# Substitutions in a minibinder for a MoaD/ThiS family protein

The target, a MoaD/ThiS family protein from Gammaproteobacteria: MTTVTVRIPSPLRSHADGQAELTVSGATVGEILVELARRYPALGQRLLTPEGAVRPYVNLFVGERNLNALAGLDTPLQGGEVISVLPAVAGGQRGKGIRRA

The starting design, a 93-residue minibinder: MNQKEFEKKMKKVFGKKNESLFEELARIFRRLLKKVKKGEMEAFAALVAAGVTERRFKRRVKHLPKKERKKIIKAIKEMRKFYVKEVKKVASQ

Predicted starting complex, target first:
């Protein structure tokens, strides 16, 4: 079972029952985000479009690496990673693998 | 068009060569819709999952010849749109 820690920034914690960190299972970043949206729909709406793209005002990090420098939502996870949810600077990337074609 | 008619149309677009890909995709979307109908999954989560699934399947067909690839990708998108619409209908009831 592949589990990771998702760190929630203060402004979003009300959407995750006040929790700063969540333990979530999934083999890829995309699977982690789907599970987050399942457990905490309001949090999911802040992070993701209904099309499954990361919203432009949100950055995701796996460890210290920005998701945009990895394989986006297809980025594989080994277990024990920390995924940080942070506000994006202006012009932040929408998730590459969820682009509407 | 009802679900059975729609899936028959999409299966035809995938063709015999890509029939197993069609069946796998349809099974995933049917499961998402079923979970929403049963109250086991929120509609928003199902929409997100459908979007992630569309992207995954579009990548799986990258190896196909360009003309066939474009046709299959269009069908994948149409399938997602159909099932998203069905999820939304259930959620509005």
């Amino acid at each position: 079972m592949t589990t990771v820690t998702v760190r929630i920034p203060s402004p979003l914690r009300s959407h995750a029952d006040g929790q700063a960190e969540l333990t979530v299972s999934g083999a890829t970043v995309g699977e982690i985000l789907v599970e987050l949206a399942r457990r905490y729909p309001a949090l999911g709406q802040r992070l993701l479009t209904p099309e499954g793209a990361v919203r432009p005002y949100v950055n995701l990090f796996v460890g210290e690496r920005n998701l945009n420098a990895l394989a986006g939502l297809d980025t594989p996870l080994q277990g024990g990673e920390v995924i940080s949810v942070l506000p994006a600077v202006a012009g932040g990337q929408r998730g590459k693998g969820i682009r509407r074609a | 068009m009802n679900q059975k008619e729609f899936e028959k149309k999409m299966k035809k677009v995938f063709g015999k060569k890509n029939e197993s890909l069609f069946e796998e995709l349809a099974r995933i979307f049917r499961r998402l819709l079923k979970k929403v109908k049963k109250g086991e999954m929120e509609a928003f989560a199902a929409l997100v999952a459908a979007g992630v699934t569309e992207r995954r399947f579009k990548r799986r067909v990258k190896h196909l010849p360009k003309k066939e690839r474009k046709k299959i990708i269009k069908a994948i998108k149409e399938m997602r749109k159909f099932y998203v619409k069905e999820v939304k209908k259930v959620a509005s009831q």

The target site combines helical residues (Gly30, Val34, Ala37, Arg38, Pro41, Gly44, Gln45) with loop residues (Leu48 through Gly52, Leu73, Asp74). All structures and outcomes here are computed, and none has been checked by experiment.

Each trial alters the incumbent, the best design so far. Residues belong to the binder unless marked as the target's.

## Trial 1: A45L and A49V

The starting design has no reliable placement on the target, so its contacts are unknown. What happens when two alanines in helix 3 become larger hydrophobic residues?

The ranking is essentially unchanged. The placement remains uncertain, and the starting design stays the incumbent.

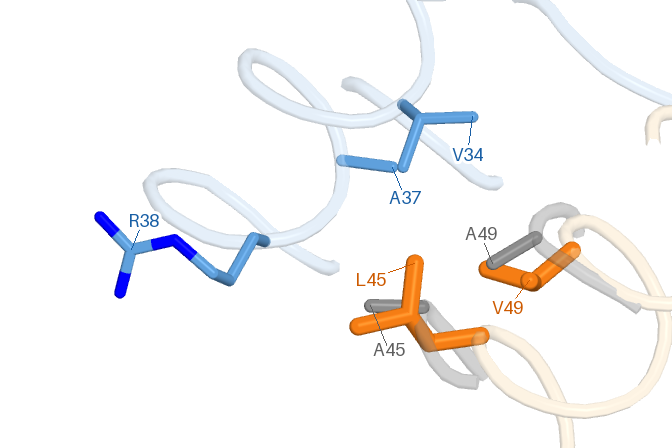
A45L and A49V with target Val34, Ala37 and Arg38; in close-ups, old side chains are gray, new ones orange and target residues blue. Only one of the repeated predictions is pictured each time, with dashes for its possible hydrogen bonds; the text goes by what most predictions agree on, which may be fewer bonds.

## Trial 2: F44A, V48L and R59A

What if helix 3, still without assignable contacts, loses a ring and a positive charge while Val48 grows?

The predicted effect is negative, and the set is dropped. No dependable pose exists to explain why.

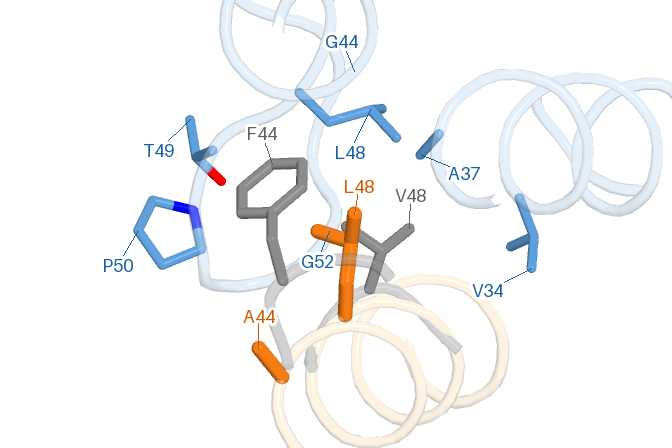
V48L and F44A with target Val34, Ala37, Leu48 and Pro50.

## Trial 3: R55N and K77M

Arg55 in helix 3 and Lys77 in helix 4 also have no known partners. How does neutralizing both fare?

It ranks worse and is discarded. The binder is again unplaced, leaving the cause open.

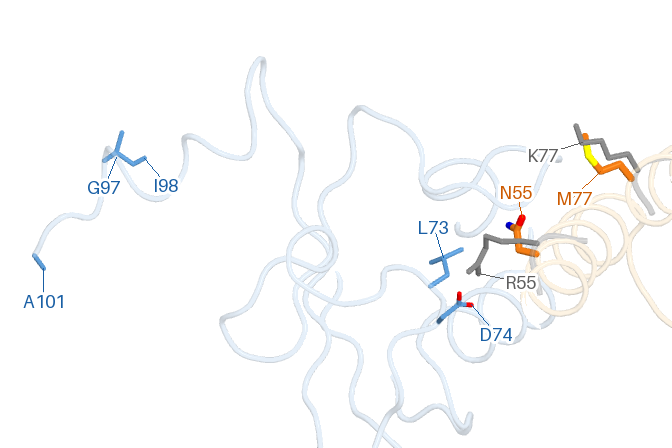
R55N and K77M with target Leu73, Asp74 and Ile98.

## Trial 4: L47S and R56S

What follows when Leu47 and Arg56, long helix 3 residues with no established contacts, both shrink to serine?

The pair is predicted to be advantageous and makes the new incumbent. A credible pose appears, with Ser47 against target Pro50 and Ser56 lacking a steady partner. Less bulk may let the helix approach, though neither substitution can be credited separately.

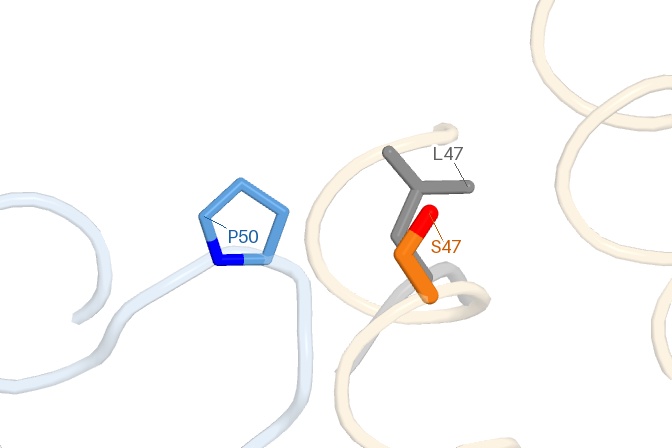
L47S with target Pro50.

## Trial 5: R55Y, R59N and R80D

Arg55 and Arg59 both rest against target Asp74, Arg59 through a salt bridge, while Arg80 in helix 4 grazes target Glu51. What does replacing all three do?

The design ranks far worse and is rejected. Its pose becomes uncertain, plausibly because positive charge is withdrawn from acidic partners and an aspartate is added near one.

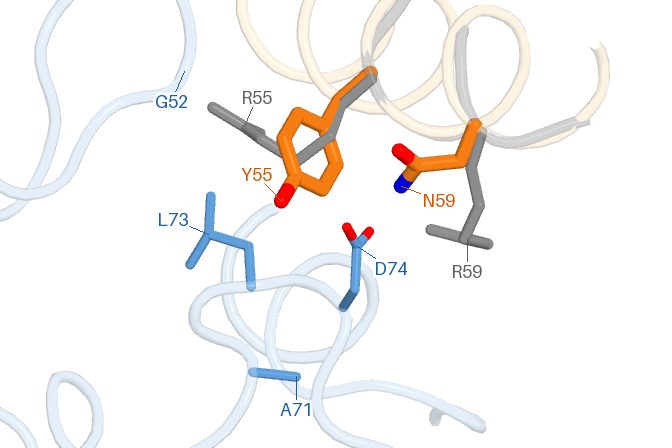
R55Y and R59N, laid onto the earlier design's pose, with target Gly52, Leu73 and Asp74.

## Trial 6: E42R, V48L and R80K

Glu42, in a loop, lies against target Pro41, and Arg80 brushes target Glu51. Val48 packs on target Val34, Leu48 and Gly52, with a backbone hydrogen bond to target Pro50. How do a charge reversal and two conservative substitutions combine?

The predicted effect is strongly negative, so the incumbent stands. The pose is lost. Leucine may crowd the space valine fills, but the other substitutions could also be responsible.

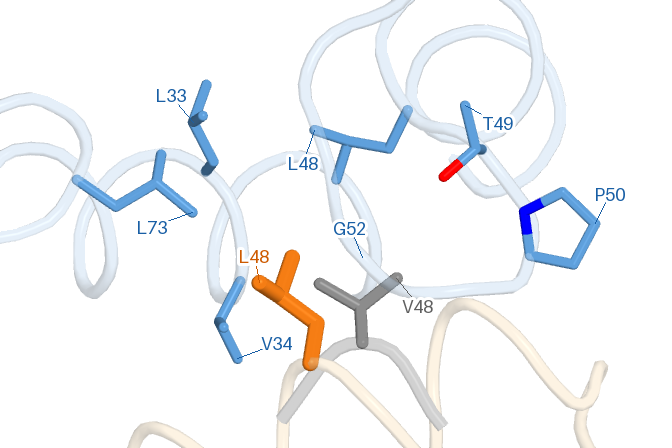
V48L with target Val34, Leu48, Pro50 and Gly52.

## Trial 7: F44N and R59V

Phe44 spreads across target Ala37, Gly44, Gln45, Leu48, Thr49 and Pro50, and Arg59 pairs with target Asp74. What do asparagine and valine make of these positions?

They are predicted to be highly damaging and are not kept. No reliable placement survives, probably because asparagine cannot cover the ring's surface, valine cannot form a salt bridge, or both.

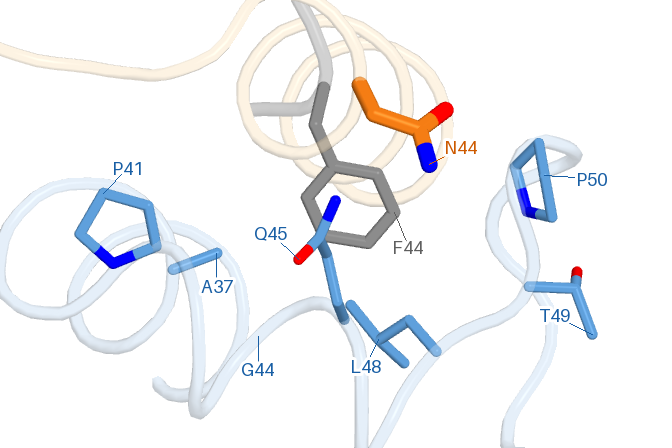
F44N with target Ala37, Gly44, Leu48 and Pro50.

## Trial 8: F44Q, S47N and V48L

Phe44, Ser47 and Val48 all meet the target loop around Pro50. What if the first two become amides and the third leucine?

This variant ranks worse and is set aside. Its pose is uncertain; lost aromatic packing and added bulk are both possible causes.

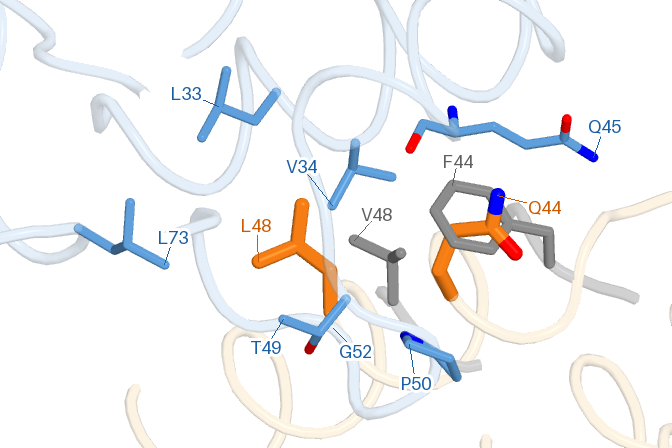
F44Q and V48L with target Val34, Gln45, Pro50 and Gly52.

## Trial 9: S47D

Ser47 touches target Pro50. How does a negative charge fare there?

The predicted effect is sharply negative, and serine stays. This substitution alone abolishes the dependable pose. Aspartate may be repelled by neighboring target Glu51, or be costly to strip of water against proline.

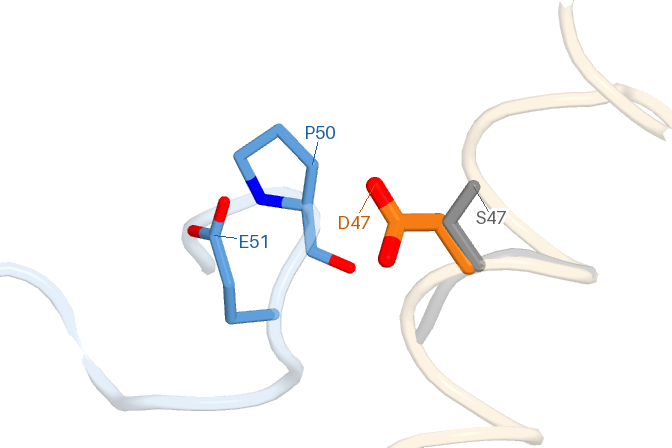
S47D, laid onto the earlier design's pose, with target Pro50 and Glu51.

## Trial 10: A49M and V52H

Ala49 packs on target Val34, and Val52 on target Gly30 and Val34. What comes of enlarging both?

The result ranks far worse and is abandoned. The binder no longer settles reliably, suggesting that the two helices lie too close for one or both newcomers.

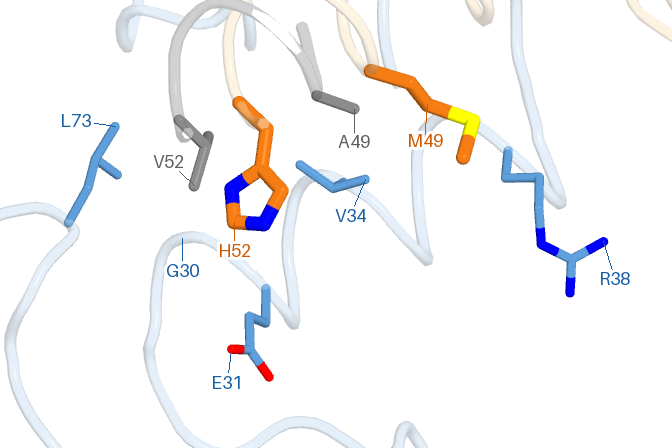
V52H and A49M with target Gly30, Val34 and Leu73.

## Trial 11: V48W, V52M and R80Y

Both valines contact target Val34, while Arg80 only skims target Glu51. How does the interface respond to two aromatics and a methionine?

The set is predicted to be severely damaging, leaving the incumbent in place. The pose dissolves, perhaps because these hydrophobic residues overfill spaces that suit valine.

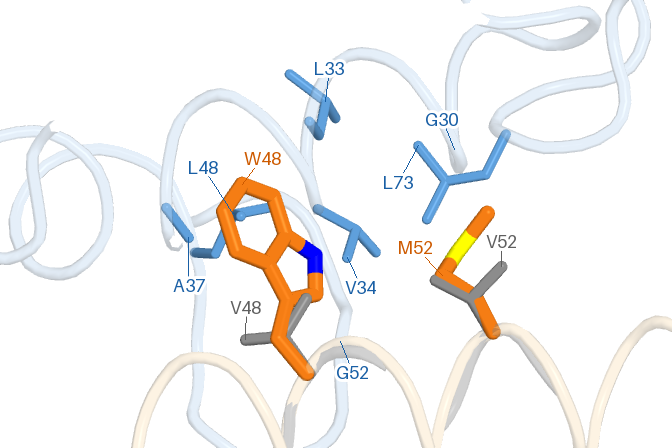
V48W and V52M, laid onto the earlier design's pose, with target Gly30, Val34, Leu48 and Leu73.

## Trial 12: E42N

Glu42 leans on target Pro41. What does a shorter, neutral amide do in this loop?

It ranks better and is carried forward. Asn42 keeps the proline contact and hydrogen-bonds to the backbone of target Ala37 and Arg38. Unlike glutamate, it can donate to backbone carbonyls, which likely explains the gain. Meanwhile, packing fades between Ser47 and target Pro50, and between Val52 and target Gly30.

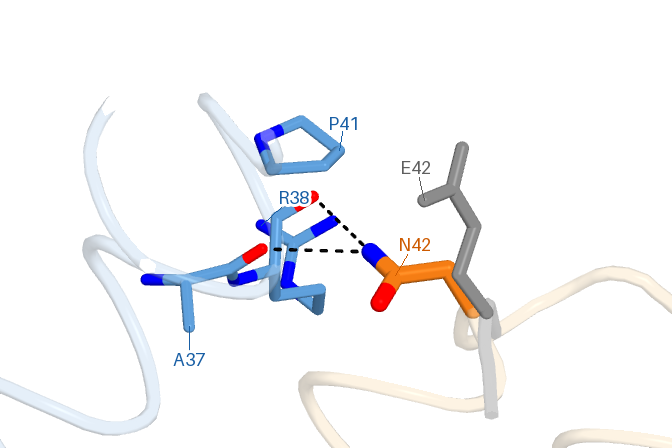
E42N with target Ala37, Arg38 and Pro41.

## Trial 13: V52A

Val52 now touches target Gly30, Val34, Gly52 and Leu73 only lightly. What happens if it is trimmed?

The predicted effect is strongly negative, so valine remains. Alanine yields no trustworthy pose. The light contacts would hardly suggest this, but together with the larger replacements it points to a need for valine's size and shape.

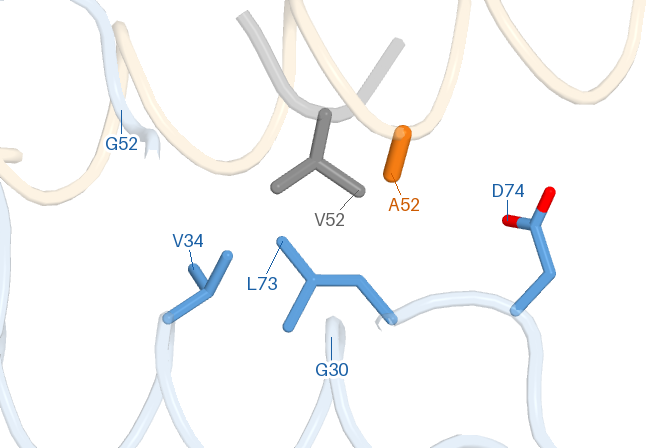
V52A with target Gly30, Val34, Gly52 and Leu73.

## Trial 14: K34R, R55Q and K58R

Arg55 packs on target Gly52 and hydrogen-bonds to the backbone of target Glu51 and Gly52. Lys34 in helix 2 and Lys58 in helix 3 have no steady partners. How do these three exchanges rank?

They are predicted to be tolerated, without displacing the incumbent. Gln55 retains the bond to target Gly52, the new arginines stay unengaged, and Val52 regains target Gly30. Small losses and gains may cancel.

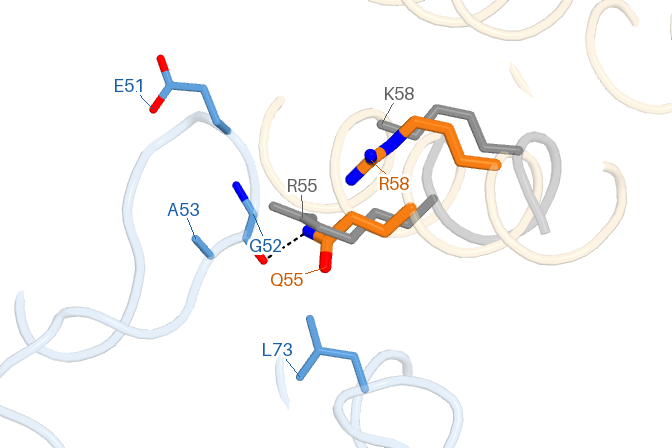
R55Q and K58R with target Glu51, Gly52 and Ala53.

## Trial 15: E40D, R55E and R59K

Glu40, in a loop, grazes target Arg38; Arg55 bonds to the target backbone at Glu51 and Gly52; Arg59 packs and pairs with target Asp74. What if two charges are preserved and one reversed?

The design ranks worse and is not adopted. Asp40 still grazes its partner, Lys59 keeps the salt bridge without the packing, and Glu55 loses steady contact. An acid near target Glu51 and Asp74 is a plausible culprit, though it is not tested alone.

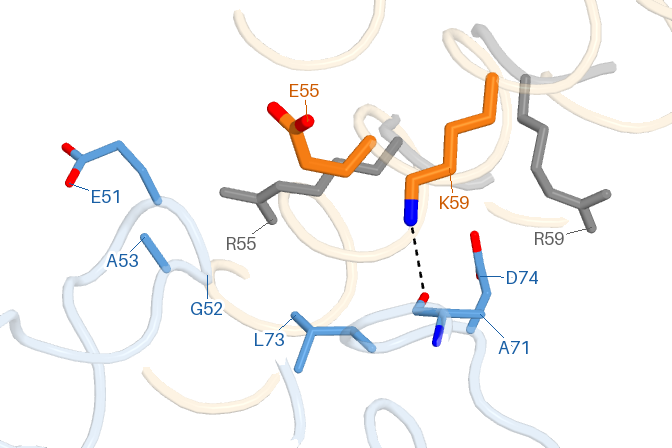
R55E and R59K with target Glu51, Gly52 and Asp74.

## Trial 16: K8R, E40K and A50L

Lys8 in helix 1 and Ala50 in helix 3 make no steady target contact, and Glu40 just reaches target Arg38. What is the effect of changing these peripheral positions?

The predicted effect is positive, and all three enter the incumbent. Lys40 still only brushes target Arg38, and the others remain out of contact, so the interface contacts do not explain the gain.

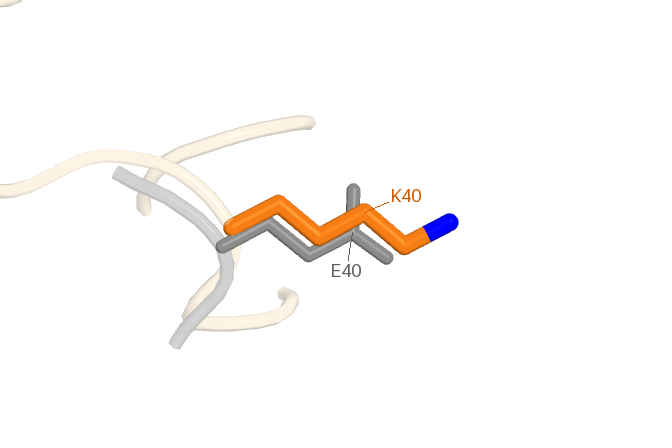
E40K, with no target residue close enough to be drawn.

## Trial 17: R55Q

Arg55 bonds to the backbone of target Glu51 and Gly52 and now packs on target Ala53. How does glutamine fare on its own?

It ranks about the same, and arginine stays. Gln55 has no steady contact, while Val52 again packs on target Gly30. The arginine's hydrogen bonds appear dispensable.

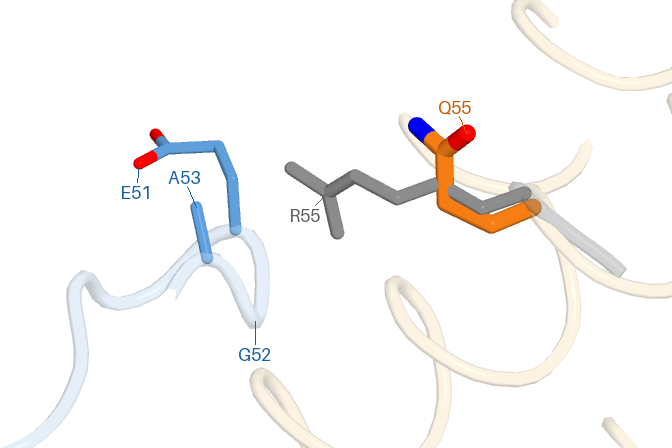
R55Q with target Glu51, Gly52 and Ala53.

## Trial 18: K34R, A49G and R55Q

Lys34 has no partner, Ala49 packs on target Val34, and Arg55 holds the target loop from Glu51 to Ala53. What happens when glycine joins two previously tried substitutions?

The combination is predicted to be advantageous and becomes the incumbent. Gly49 only skims target Val34, Arg34 and Gln55 lack steady contacts, and Val52 packs on target Gly30. Removing a methyl group may let the helix settle, but A49G is never tested alone.

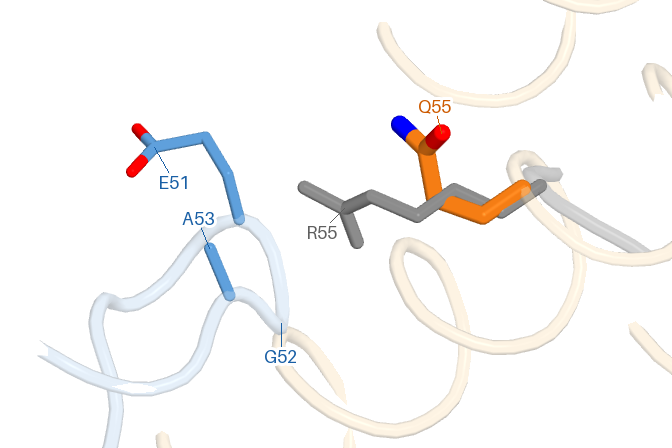
R55Q with target Glu51, Gly52 and Ala53.

## Trial 19: V48A, G49E and R59G

Val48 packs on target Leu48 and Gly52 and bonds to the backbone of target Pro50. Gly49 grazes target Val34, and Arg59 pairs with target Asp74. What results from shrinking the outer two and making the middle one acidic?

The variant ranks far worse and is rejected. Glu49 packs on target Val34 and gains a salt bridge to target Arg38, and Val52 adds packing. However, Ala48 makes only glancing contacts, Gly59 makes no steady ones, and hydrogen bonds vanish from Asn42 to target Arg38 and from Ser56 to target Asp74. These losses apparently outweigh the gains.

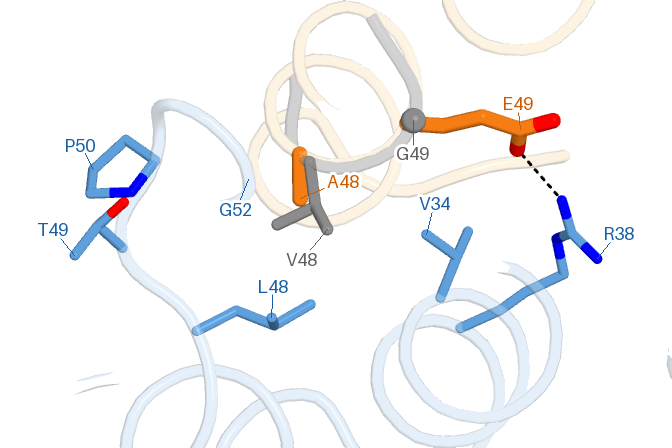
V48A and G49E with target Val34, Arg38, Leu48 and Pro50.

## The final design

The best design comes from trial 18 and carries K8R, K34R, E40K, E42N, L47S, A49G, A50L, R55Q and R56S. It ranks far better than the start, with a confidently predicted interface.

Its sequence: MNQKEFERKMKKVFGKKNESLFEELARIFRRLLRKVKKGKMNAFAASVGLGVTEQSFKRRVKHLPKKERKKIIKAIKEMRKFYVKEVKKVASQ

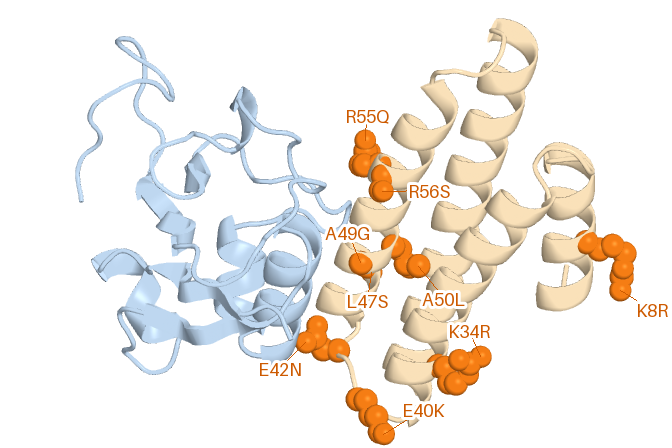
The whole final complex, with the target pale blue, the binder pale orange and side chains that differ from the start as orange spheres.

## What this target wants from a binder

The predictions favor a closely fitted helix with a hydrophobic center. Phe44 covers the patch from target Ala37 to Pro50, and Ala45 sits against target Ala37 and Arg38. Val48 meets target Leu48 and Gly52 while its backbone bonds to target Pro50, and Val52 rests on target Gly30 and Leu73.

Polar contacts flank this center. At one end, the predictions favor asparagine at 42, bonding to the backbone of target Ala37 and Arg38. At the other, Ser56 and a positively charged Arg59 engage target Asp74. Small residues at 47 and 49 accompany the better designs, while position 55 accepts arginine or glutamine.

The clearest things to avoid are aspartate at 47 and alanine at 52, each predicted to be very damaging alone. The predictions also disfavor losing the ring at 44, resizing Val48, enlarging Val52, placing an acid at 55 or removing the charge at 59, though that evidence comes only from combined substitutions.